# Designing a minibinder against MoaC

The target is the bacterial cyclic pyranopterin monophosphate synthase MoaC.

Target sequence: MQKKTTCVERGDKSMKITHLDNEGNINMVDVSNKQPTTRTAIAEGSITFPIKIAEDLKKNPQSKKGNIFNVAKLGGINAAKKTSDLVLLCHQINLKNVKIEIKWQENSMIVNSETTTKSETGVEIEAINAVMIALLNIYDMTKSLTKEIEINNIRLIKKTK

Starting binder: GRRRRRRRRRLMRRLRRLLRQLERISKELERKIAELEKAEAKAGKGDDKARKKIRKIDRELDKLMKKENRVIDQAIRVLRELRRLAQ

All structures and binding effects described here are computed predictions, not experimental measurements.

## Helix 1 and the strand at target N97

The first design is L29E/E30Y. Binder L29 only grazes target K96 and N97, while E30 lies against target K99 in a salt bridge. The pair is computed to be neutral and is not kept. E29 hydrogen-bonds to N97, as does the binder backbone at S26, but Y30 hardly reaches the target. The new bonds may offset the lost salt bridge.

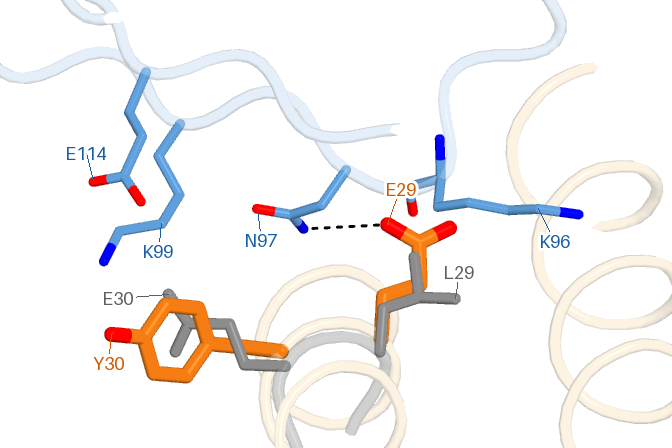
L29E/E30Y near target K96, N97, K99 and E114, with old side chains in gray, new ones in orange and target residues in blue. Only one of the repeated predictions is pictured each time, with dashes for its possible hydrogen bonds; the text goes by what most predictions agree on, which may be fewer bonds.

E23Y/E30N changes the same K99 partner, along with binder E23, which has no stable contact. The result is computed to be unfavorable, so the starting design stays. The variant cannot be placed reliably on the target. Losing the charge opposite K99 is a plausible cause, though the tyrosine may contribute.

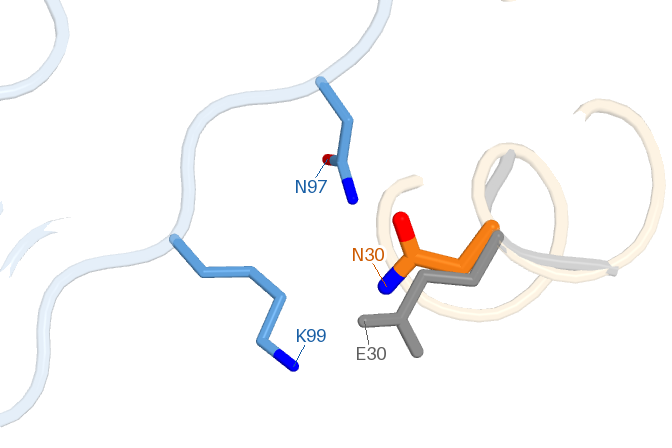
E30N, laid onto the earlier design's pose, with target N97 and K99.

## The target's helical face

In M12D/N69D, binder M12 starts out brushing target G66, and N69, on helix 2, brushing target K81. This combination is computed to be favorable and becomes the best design so far. D12 makes no lasting contact, whereas D69 forms a salt bridge with K81. That charge pair is the likelier source of the gain, although neither mutation is tested alone.

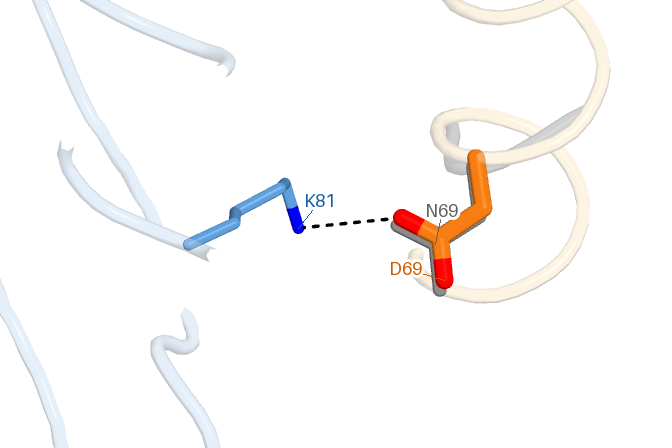
N69D beside target K81.

Next comes L19M/E37Q, on helix 1, where L19 rests on target N70 and E37 on target T38. The computed effect is favorable, and both mutations are carried forward. M19 reaches target L74 as well as N70, Q37 stays on T38, and binder E68 loses its packing against K81. The flexible methionine may fit the helical surface better, but the credit belongs to the pair.

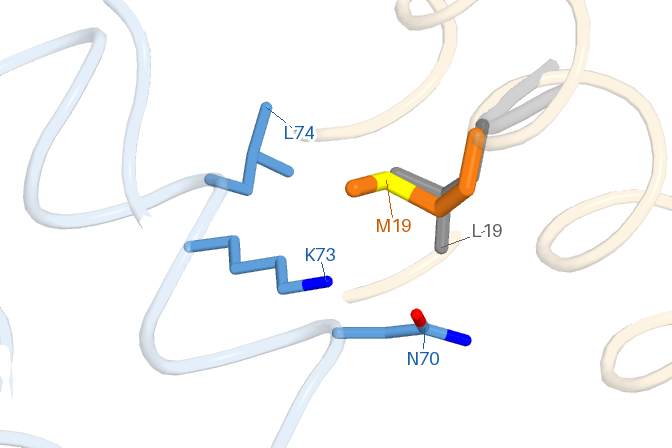
L19M with target N70, K73 and L74.

R8Q/L22F replaces two marginal contacts, binder R8 near target K64 and binder L22 near target L74. Together they are computed to be unfavorable and are dropped. Q8 has no stable partner, while F22 packs against target I77. Added hydrophobic contact usually helps, so the contacts leave this result unexplained.

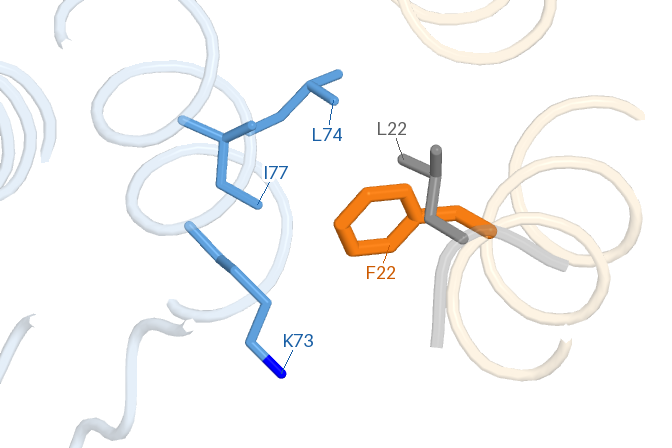
L22F among target K73, L74 and I77.

M19H alone changes the methionine lying on target N70 and L74. Histidine is computed to be unfavorable here, and M19 stays. The ring touches the same residues, and elsewhere binder R8 engages target K64 and binder D62 pairs with target K96. Since the design still loses ground, a rigid, polar ring probably suits the surface beside L74 less well than a pliable, nonpolar chain.

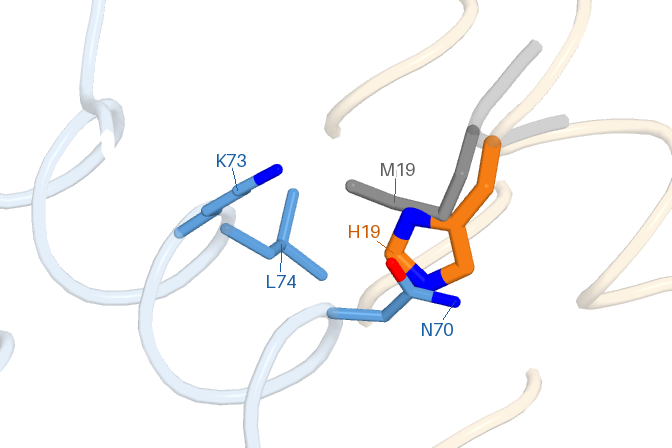
M19H facing target N70, K73 and L74.

A75K/L79Q alters two helix 2 residues that both sit against target L74. The change is computed to be strongly unfavorable and is discarded. No dependable binding pose emerges. Most likely the exposed leucine needs nonpolar cover, and a long, charged lysine also fits poorly in an alanine's space near target lysines.

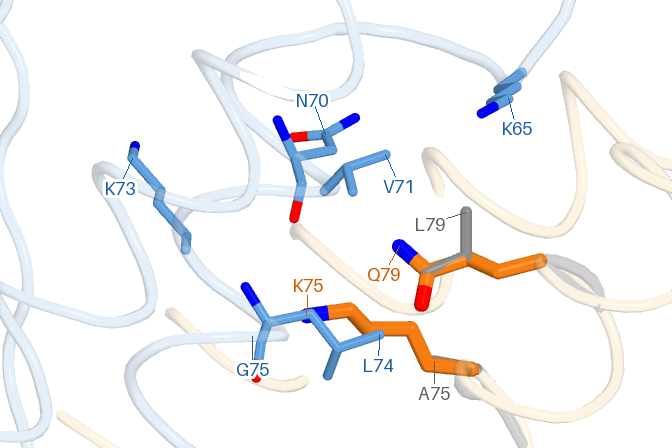
A75K/L79Q, laid onto the earlier design's pose, with target K65, N70, V71, K73, L74 and G75.

D12I revisits a binder position that at most skims target G66. It is computed to make little difference, so D12 remains. I12 finds no lasting partner, although binder R83 now touches target K65. Position 12 appears to lie outside the working interface.

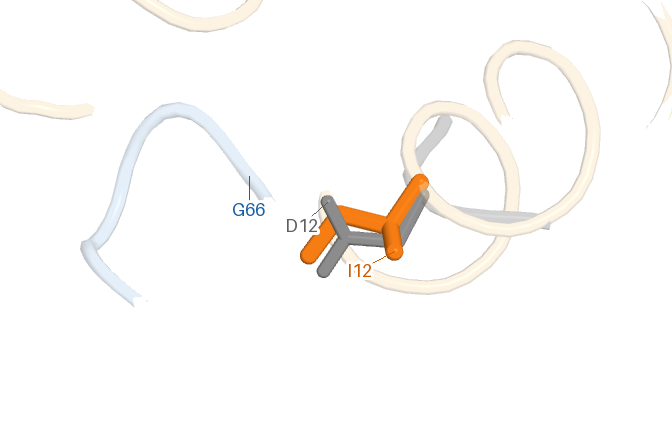
D12I near target G66.

## The strand from target K96 to K99

L29Q replaces a binder leucine that, in the best design so far, leans on target N97. This single mutation is computed to be strongly favorable and is adopted. Q29 keeps the packing and hydrogen-bonds to both N97 and the backbone of K96. Around it, the binder's S26 backbone bonds to N97, D62 pairs with K96 and E68 packs on K81 again, while M65 leaves K96. An amide can both donate and accept hydrogen bonds, which probably lets it satisfy polar groups on the strand that leucine could only cover.

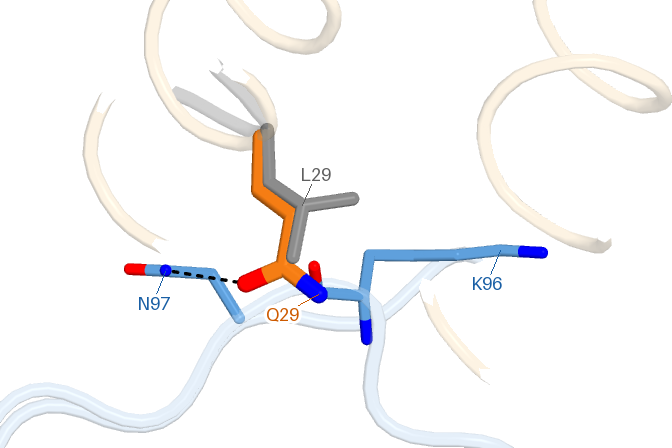
L29Q against target K96 and N97.

S26N/Q37E changes the serine whose side chain and backbone both bond to target N97, and restores glutamate opposite target T38. The design is computed to be unfavorable and is set aside. N26 only grazes target I77, N97 and V98, and Q29 loses its own bond to N97. E37 still rests on T38, and binder I33 gains contact with N97. The broken hydrogen bonds are the likelier cause.

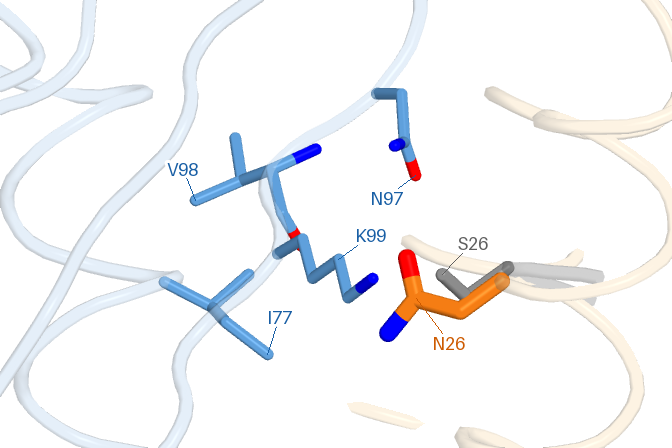
S26N with target I77, N97, V98 and K99.

S26N/E81Q pairs the same replacement of the N97-bonding serine with a mutation at binder E81, which has no stable target contact. Again the computed effect is unfavorable, and neither is kept. Q81 stays clear of the target, while the bonds from positions 26 and 29 to N97 disappear, pointing toward the asparagine.

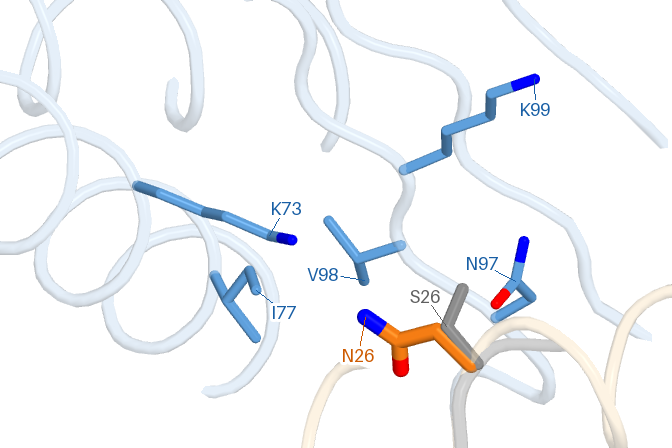
S26N amid target K73, I77, N97, V98 and K99.

In S26N/I76L, the serine's companion is binder I76, which lies on target L74. This pair is also computed to be unfavorable and is not retained. L76 preserves the packing and binder R8 bonds to the target's K64 backbone, but the N97 bonds vanish again. The same loss with three different companions suggests that asparagine is too large for the close approach serine allows.

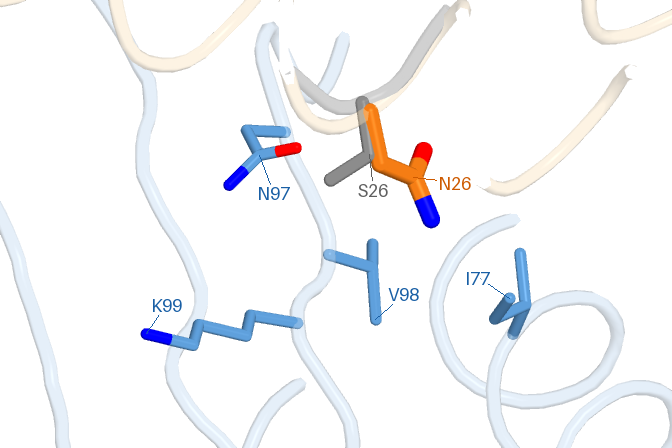
S26N beside target I77, N97, V98 and K99.

Q29K/E30Q changes the glutamine bonded to target K96 and N97 and the glutamate paired with target K99. The outcome is computed to be strongly unfavorable, so Q29 and E30 stay. K29 makes the same kinds of contact as glutamine, but Q30 touches K99 without a salt bridge. The binder also loses the S26 backbone bond, I33 packing on K96 and the E40 salt bridge to target K118, despite new contacts from R8 and M65. Adding positive charge and removing negative charge beside target lysines probably unsettles the whole helix.

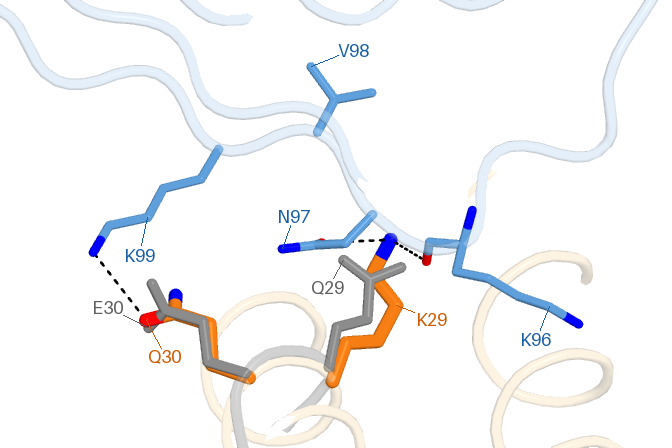
Q29K/E30Q, with the old binder laid onto the new pose, near target K96, N97, V98 and K99.

## Around target K118, T38 and L74

L22I/D58V swaps a binder leucine that grazes target L74 and an aspartate salt-bridged to target K118. The net effect is computed to be neutral, and the best design so far stands. I22 skims L74 and I77, and V58 packs against K118. Binder I33 and M65 find new contacts, while Q29 loses its bond to the K96 backbone. Nonpolar contact with the lysine's chain may partly replace the charge pair.

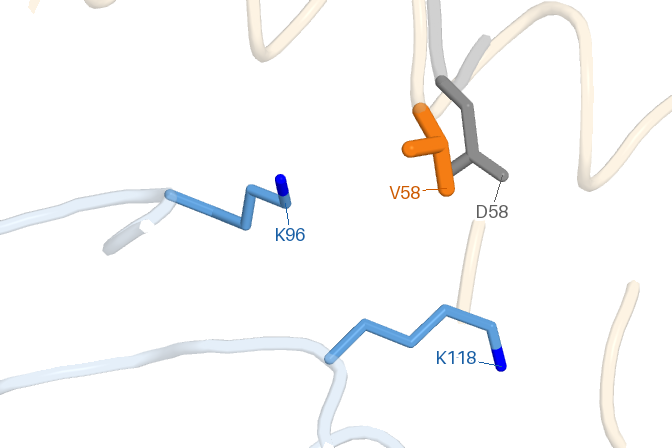
D58V with target K96 and K118.

E30Y/Q37H puts rings in place of the binder's partners for target K99 and T38. It is computed to be unfavorable and is left behind. H37 maintains the T38 contact, but Y30 merely brushes target N97 and E114. The missing salt bridge is the likely cost, this time with no new hydrogen bonds to offset it.

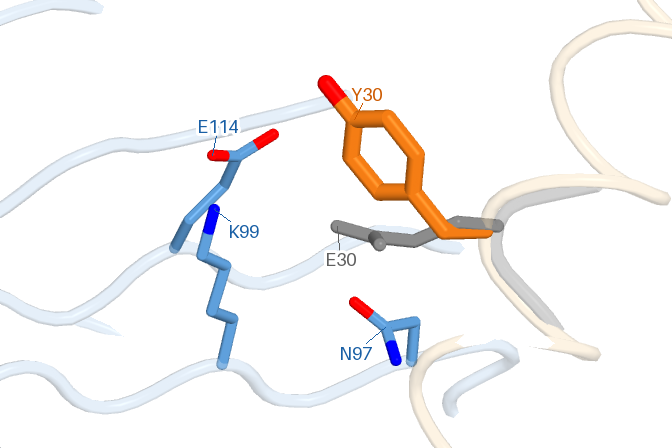
E30Y near target N97, K99 and E114.

E40Q/M65G changes binder E40, which bonds to target T38 and pairs with K118, and binder M65, which rests on target N94. The design is computed to be essentially unchanged and is not adopted. Q40 keeps the T38 hydrogen bond without the salt bridge, and G65 hardly touches the target. Both lost contacts seem dispensable, perhaps because D58 is also there to pair with K118.

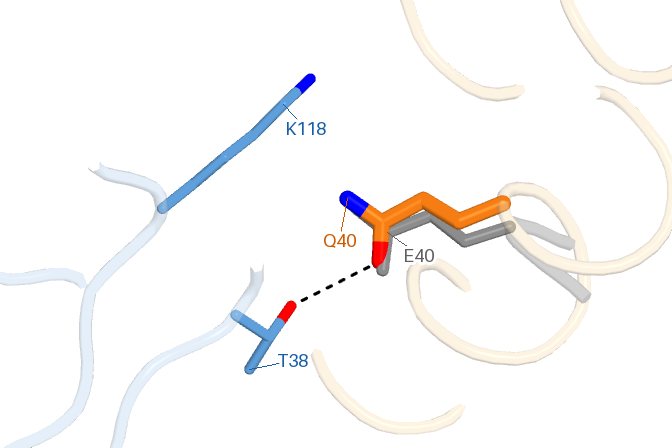
E40Q beside target T38 and K118.

D58Q/A75L replaces that aspartate opposite target K118 and the binder alanine against target L74. These mutations are computed to be unfavorable and are not kept. Q58 scarcely reaches K118, and although L75 packs on L74, binder I76 no longer does. The larger side chain may crowd out its neighbor, and glutamine supplies neither aspartate's charge nor valine's packing. Either could be responsible.

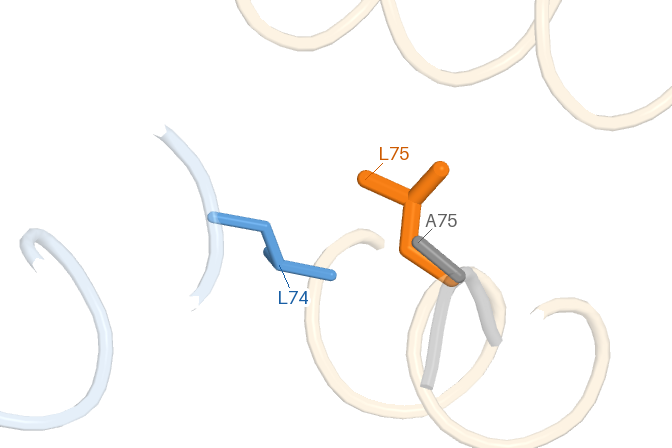
A75L against target L74.

## What MoaC wants from a binder

The best design overall carries M12D/L19M/L29Q/E37Q/N69D. Its computed binding is much more favorable than that of the start, and its interface is modelled with confidence.

Final binder: GRRRRRRRRRLDRRLRRLMRQLERISKEQERKIAELQKAEAKAGKGDDKARKKIRKIDRELDKLMKKEDRVIDQAIRVLRELRRLAQ

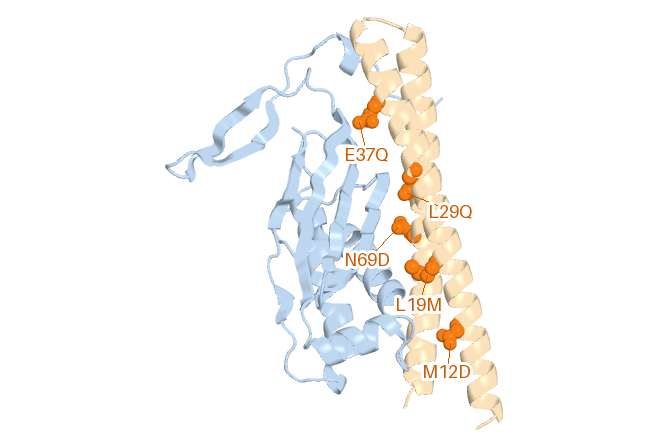
The final complex, with the target in pale blue, the binder in pale orange and side chains that differ from the start as orange spheres.

At target N97, the predictions favor a small serine at binder position 26 and a neutral glutamine at 29, the one gain traced to a single mutation. Nearby, binder I33 packs on target K96 and T116, L61 on K96, and Q37 on T38.

Around target L74 they favor nonpolar cover from binder I72, A75, I76 and L79, apparently with little room at 75. A flexible, nonpolar residue suits position 19, beside target N70.

The target's lysines invite acidic partners: binder E30 for K99, D62 for K96, E68 and D69 for K81, and E40 and D58 for K118. E30 looks the most worth preserving, though it is never changed alone, while either K118 salt bridge can be lost in some combinations. Position 12 appears tolerant.

The predictions argue against asparagine at 26 and histidine at 19 and, on the evidence of paired mutations, against polar residues over target L74 or a more positive binder surface facing target K96 and K99.